Residue replacements in a minibinder against a DUF7660 protein

The target was a bacterial DUF7660 domain-containing protein.

Target sequence: MELYKEILKVDSQKDFVKFIKLLLLDFKKNQDEWENRTVDSYLEGILAWIDDMDGYFENNNIKKPENISWNFFANALYAARIYE

Starting minibinder sequence: SKKIAKKYLKEFEVRAKELAKLMKAAQTDDLNVKLANLEKAIDISRIAIDILDEALKAAPDNPEAIYHRKRVANTKTQLKIARIPTKKEIKKQ

Predicted starting complex, target first:
Amino acid sequence: MELYKEILKVDSQKDFVKFIKLLLLDFKKNQDEWENRTVDSYLEGILAWIDDMDGYFENNNIKKPENISWNFFANALYAARIYE
Amino acid sequence: SKKIAKKYLKEFEVRAKELAKLMKAAQTDDLNVKLANLEKAIDISRIAIDILDEALKAAPDNPEAIYHRKRVANTKTQLKIARIPTKKEIKKQ
Repeated sequence: MELYKEILKVDSQKDFVKFIKLLLLDFKKNQDEWENRTVDSYLEGILAWIDDMDGYFENNNIKKPENISWNFFANALYAARIYE
Repeated sequence: SKKIAKKYLKEFEVRAKELAKLMKAAQTDDLNVKLANLEKAIDISRIAIDILDEALKAAPDNPEAIYHRKRVANTKTQLKIARIPTKKEIKKQ
């Protein structure tokens, strides 16, 4: 199962819970694909990606929403694996 | 200073054009060519971010440098994400 494809399906709380379970398995199974492998480095990745999030919306031609979605939340957590 | 930041923004424009060409070249069914161009694009995006960081050192509130840095950082992340399945598909061959 390819995690980047599962992000496309995240539209609800239930989808997000499923995504988080897959993200945990990805962490355990594919350590070499994670650059941010510690709690502090992962939190720093989330921080940096959210601080730069206007770039995400601009690059995808998406209007910046007033409220974040489950999909946006999943994208942040997925990117945080390798965000520098 | 504004003059120094403007110099770095001109240097960024050169790298941005190079990055766009590499990203277009990565749109191919030849997995080895795709991977090679993704790797180059990731490297150029790092250089572009470094240039923008120098511009921001000189002019921390420069709106153009802030805008471009956020976009290039996101682009680099998407390139690194695209590289993962590309490497996996090559390994299957």

Every structure and every effect on binding described here came from computation, not experiment.

1. The first variant, Y67W+R69Q+R71M, altered the binder's third helix. In the starting design, Y67 hydrogen-bonded to target E58, R69 formed a salt bridge with target D52, and R71 lay against target E58 while hydrogen-bonding to N59. The variant was predicted to bind far worse, so the starting design remained the parent sequence. No reliable bound structure emerged. Removing two positive charges beside acidic target residues may have hurt, but no single replacement could be blamed.

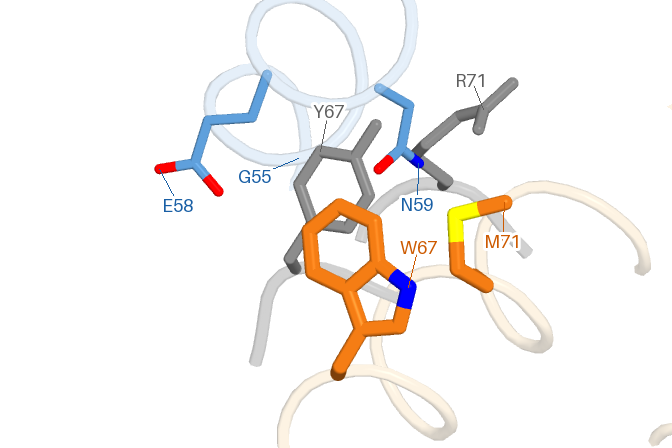
R71M and Y67W near target G55, E58 and N59, with old side chains in gray, new ones in orange and target residues in blue. The close-ups each come from a single predicted structure, whose polar contacts are dashed; some don't hold up in repeat predictions, and the text doesn't count them.

2. K76R replaced a third-helix lysine that rested against target E84 and formed a salt bridge with it. Predicted binding was about the same, and the parent sequence was kept. Arginine preserved the salt bridge, suggesting that either positive side chain could serve here.

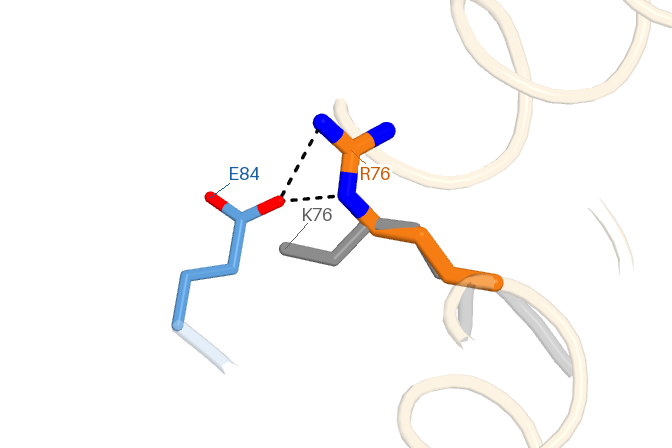
K76R beside target E84.

3. R71Y put an aromatic ring in place of the arginine that touched target E58 and hydrogen-bonded to N59. This was a poorer predicted binder and was dropped. Its position on the target was too uncertain to assign contacts. Tyrosine lacks arginine's charge and flexible reach, both of which probably suited this acid and amide pair.

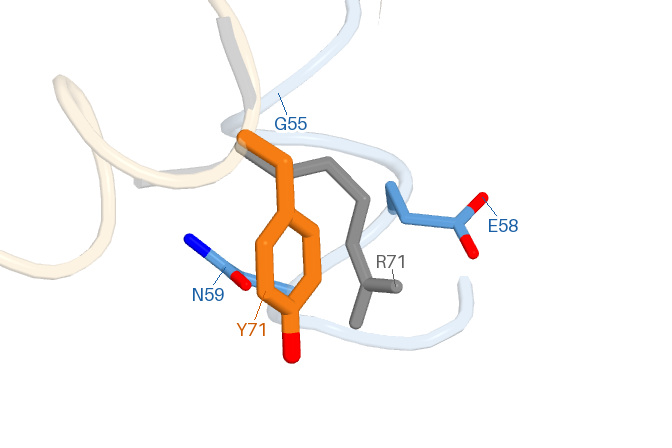
R71Y with target G55, E58 and N59.

4. N74L changed an asparagine in the middle of the third helix, where it sat against target G55 and Y56 and hydrogen-bonded to N59. The variant was predicted to bind far worse and was discarded. It gave no dependable model of the complex. Leucine is close to asparagine in size but has no polar group, so the site may have needed a side chain able to form hydrogen bonds.

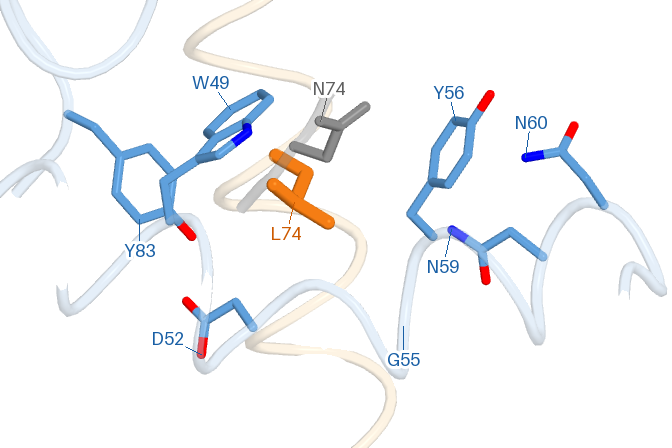
N74L among target W49, D52, G55, Y56, N59 and Y83.

5. K80L replaced a lysine that formed salt bridges with target E35 and E84, leaned on I82 and hydrogen-bonded to its backbone. The result was a poorer predicted binder, leaving the parent sequence unchanged. The new contacts could not be established, but a leucine side chain can make neither salt bridges nor hydrogen bonds, which likely accounted for the loss.

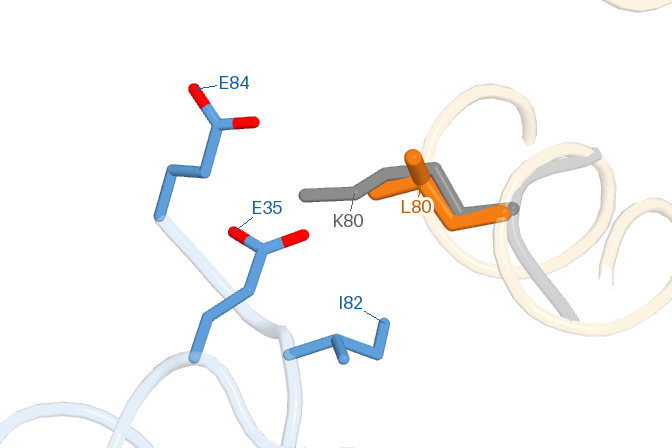
K80L, overlaid on the parent sequence's pose, with target E35, I82 and E84.

6. R71L+K80E+K88R changed three positive residues along the third helix. R71 had engaged target E58 and N59, K80 had reached target E35, I82 and E84, and K88 had paired with target E33. Predicted to bind far worse, the variant was set aside. It could not be placed reliably on the target. A glutamate facing two target glutamates plausibly caused repulsion, although the three effects were not separated.

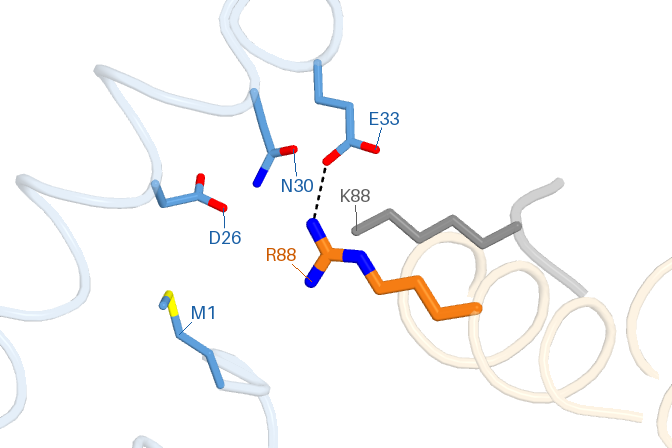
K88R near target M1, D26, N30 and E33.

7. T77Y enlarged a third-helix threonine that lay on a hydrophobic patch formed by target A79, I82 and Y83. This variant was predicted to bind better and became the parent sequence. Tyrosine kept those contacts and also reached target W49. Fuller coverage of the patch apparently outweighed the loss of salt bridges elsewhere, from binder R46 to target E84 and from binder K88 to target E33.

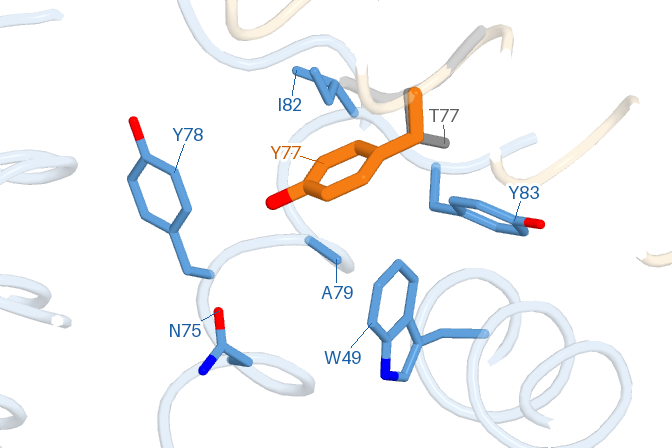
T77Y with target W49, N75, Y78, A79, I82 and Y83.

8. Next came Y67H+R69H+K70H. In the new parent sequence, Y67 rested on target E58 and K70 on target D52, which R69 only grazed. The variant was predicted to bind about equally well and was not adopted. H67 hydrogen-bonded to target E58, H69 remained marginal, and H70 lay against target D52 while bonding to the backbone of D51. Binder R46 and K80 also regained polar contacts. These gains may have offset the reduced positive charge.

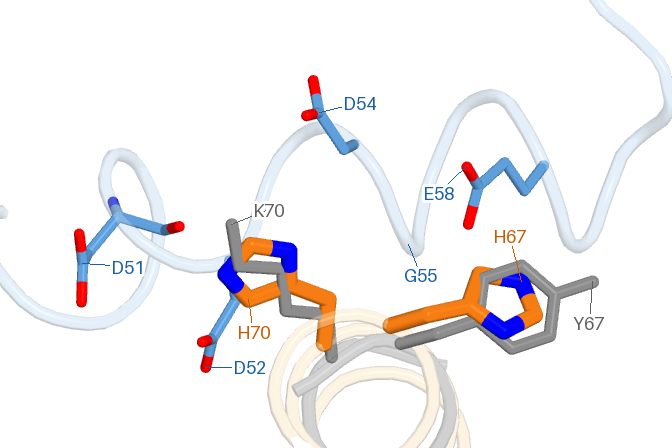
K70H and Y67H beside target D51, D52, D54, G55 and E58.

9. Y77F removed the hydroxyl from the tyrosine that touched target W49, A79, I82 and Y83. That made a poorer predicted binder, so tyrosine stayed. Phenylalanine held the rest of the patch but lost W49, and renewed salt bridges from binder K80 and K88 did not compensate. The hydroxyl may have supplied the reach to W49, though no hydrogen bond from it was seen.

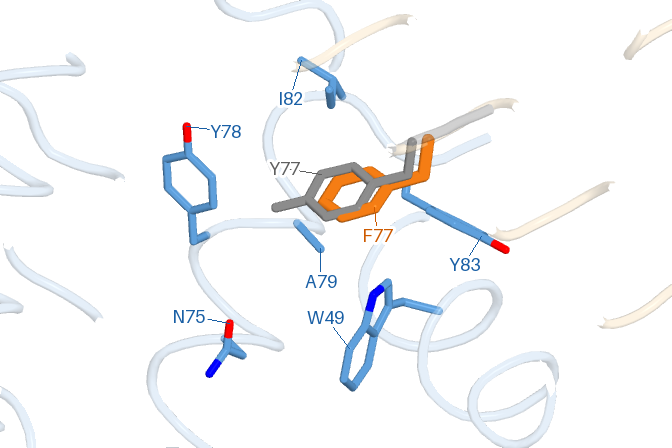
Y77F among target W49, N75, Y78, A79, I82 and Y83.

10. N74H introduced a polar ring where asparagine lay against target G55 and Y56. Predicted binding hardly moved, and the parent sequence stood. Histidine touched the same two residues. Unlike leucine it is polar, which may be why it was tolerated, but it found no new partner.

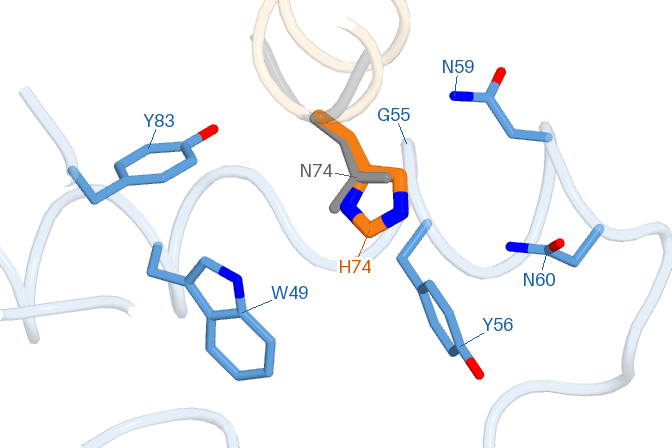
N74H near target W49, G55, Y56, N59, N60 and Y83.

11. K70Y replaced the lysine lying against target D52. The variant was a far poorer predicted binder and went no further. With no trustworthy bound structure, the cause was uncertain. Histidine had been tolerated here alongside other replacements, so tyrosine's bulk in this acidic stretch may have mattered more than the lost charge alone.

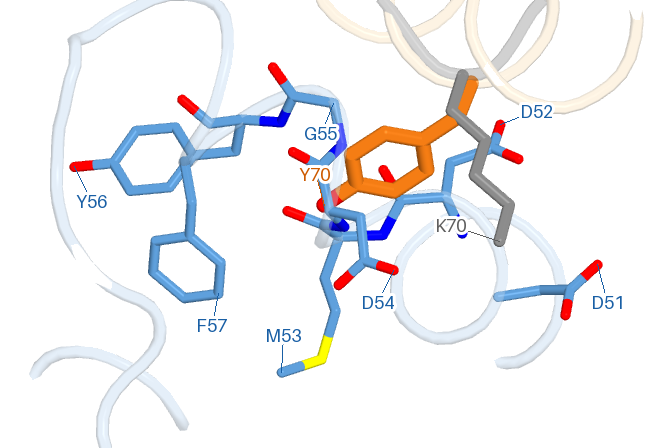
K70Y, overlaid on the parent sequence's pose, with target residues D51 through F57.

12. Y77I substituted a branched aliphatic side chain for the tyrosine spanning target W49, A79, I82 and Y83. It was predicted to bind worse, and tyrosine was again retained. Isoleucine touched only A79 and Y83 on the target, although binder R46 and K80 recovered salt bridges to target E84. Hydrophobicity alone seemed insufficient without the length to cover the patch.

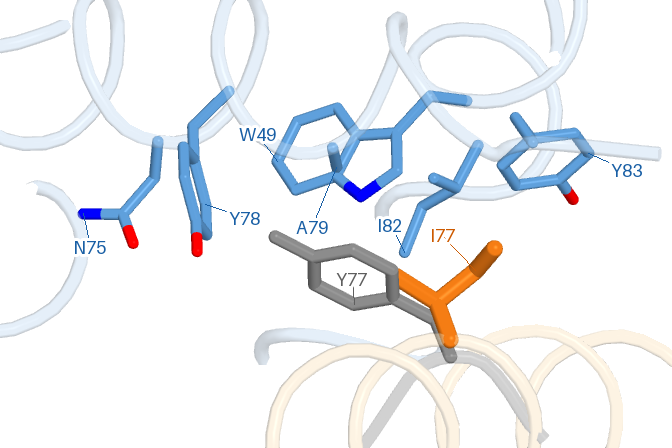
Y77I with target W49, N75, Y78, A79, I82 and Y83.

13. I84M changed an isoleucine toward the end of the third helix, which at this stage rested on target Y4. The variant was a better predicted binder and took over as the parent sequence. Methionine only brushed target E33, while binder K80 regained its salt bridge to target E84 and binder P85 lost contact with target Y4. The helix may have settled differently, but methionine's own contacts did not explain the gain.

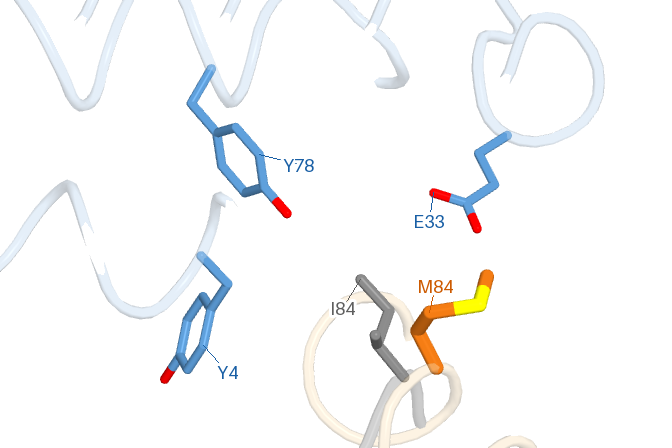
I84M near target Y4, E33 and Y78.

14. N74Q added one methylene group to the amide side chain sitting against target G55 and Y56. It was predicted to bind better and was carried forward. Glutamine kept both contacts, hydrogen-bonded to the backbone of target W49 and D52, and pressed against D52 and Y83. Its own backbone also bonded to target Y83. The extra length probably brought the amide within range of partners that asparagine and histidine had missed.

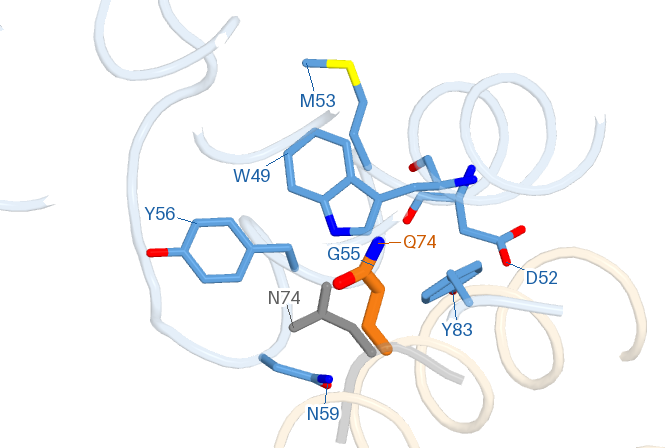
N74Q among target W49, D52, M53, G55, Y56, N59 and Y83.

15. In K70E+R71Q+K80D, the outgoing residues were K70, which touched target D52, R71, which engaged target E58 and N59, and K80, which bridged target E35 and E84. The combination was predicted to bind far worse and was rejected. No convincing bound arrangement was found. Two new acids facing an acidic surface made repulsion a likely cause, though the share of each replacement was unknown.

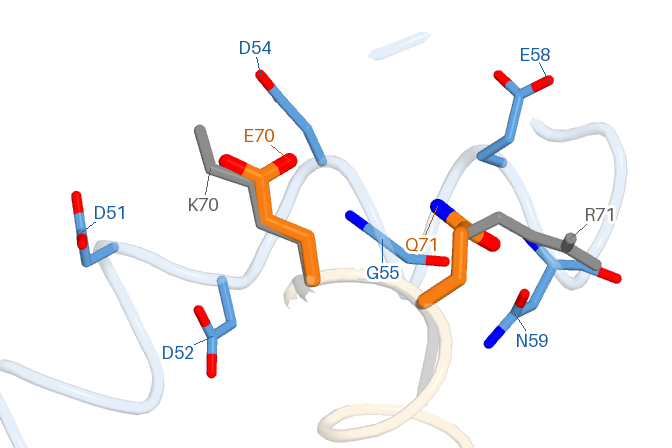
R71Q and K70E, overlaid on the parent sequence's pose, with target D51, D52, D54, G55, E58 and N59.

16. R71Y was tried again, now in a parent sequence carrying Q74, Y77 and M84. The arginine lay against target E58 and N59 and hydrogen-bonded to the latter. Once more the variant was a poorer predicted binder, and R71 stayed. This time the model showed tyrosine touching both residues without the hydrogen bonds, suggesting that contact alone could not replace arginine's polar interactions.

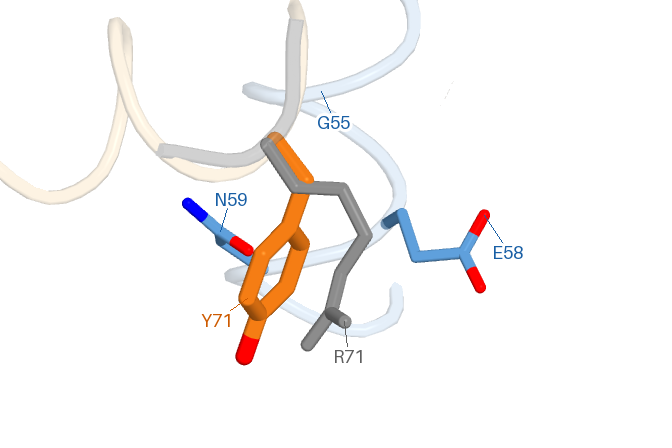
R71Y beside target G55, E58 and N59.

17. R69H, on its own, replaced an arginine that made only glancing contact with target D52. The variant was predicted to bind much like the parent sequence, which was retained. Histidine had no consistent partner on the target, so this position probably contributed little by this stage.

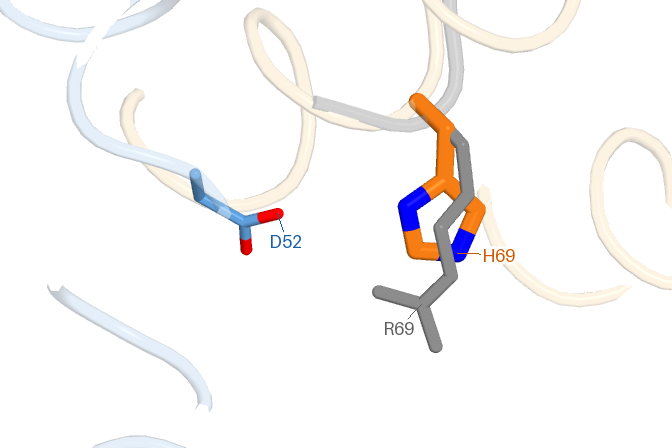
R69H near target D52.

18. Y67K+M84I+K88R altered both ends of the third helix's binding face. In the current parent sequence, Y67 touched and hydrogen-bonded to target E58, M84 rested on target Y4, and K88 skimmed target E2. The variant was predicted to bind better and became the parent sequence. K67 lay against target E58, the restored I84 touched target E33, and R88 formed salt bridges with target D26 and E33. Binder R46, K80 and I81 gained contacts too, while R71 sat less closely against target N59. The new salt bridges plausibly helped, but none of the replacements was tested alone in this background.

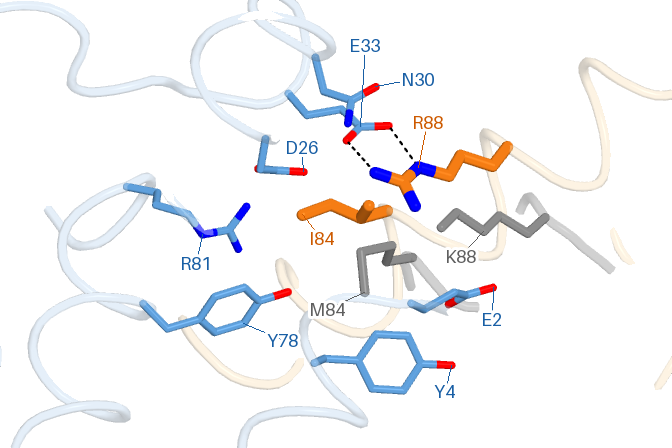
K88R and M84I with target E2, Y4, D26, N30, E33, Y78 and R81.

The best design overall was variant 18, which was predicted to bind far better than the start and had a confidently modelled interface. It carried Y67K+N74Q+T77Y+K88R, with position 84 back at its original isoleucine.

Final sequence: SKKIAKKYLKEFEVRAKELAKLMKAAQTDDLNVKLANLEKAIDISRIAIDILDEALKAAPDNPEAIKHRKRVAQTKYQLKIARIPTKREIKKQ

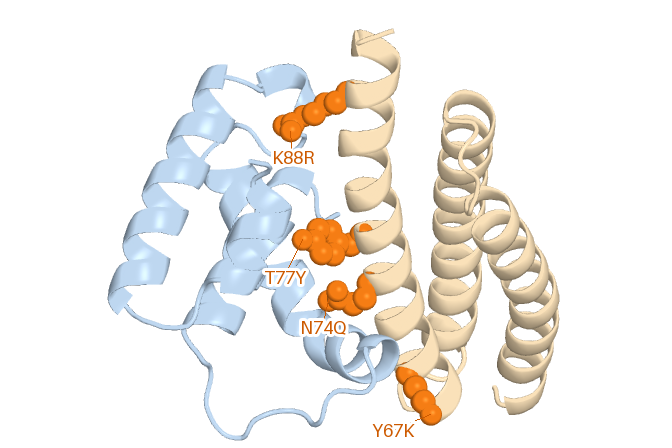
The whole final complex, with the target in pale blue, the binder in pale orange and side chains that differ from the start as orange spheres.

The predictions favored a binder helix that covered the target's hydrophobic patch and met the surrounding acids with positive charge. At its center, binder position 77 did best as tyrosine, spanning target W49, A79, I82 and Y83. Position 74 did best as glutamine, a polar side chain long enough to reach the backbone of target W49 and D52. On either side, the models favored arginine at 71 for target E58 and N59, and lysine at 80 for target E35, E84 and the backbone of I82. Arginine at 88, facing target D26 and E33, and lysine at 67 belonged to the best combination, though their separate worth was untested. Position 76 accepted lysine or arginine, position 69 tolerated histidine, and position 84 showed no settled preference between isoleucine and methionine.

The predictions argued against leucine at binder positions 74 and 80, tyrosine at 70 and 71, and side chains at 77 too short to reach target W49. They also disfavored combinations that removed R71 along with other positive charges, including those that put acids at 70 or 80 opposite the target's own.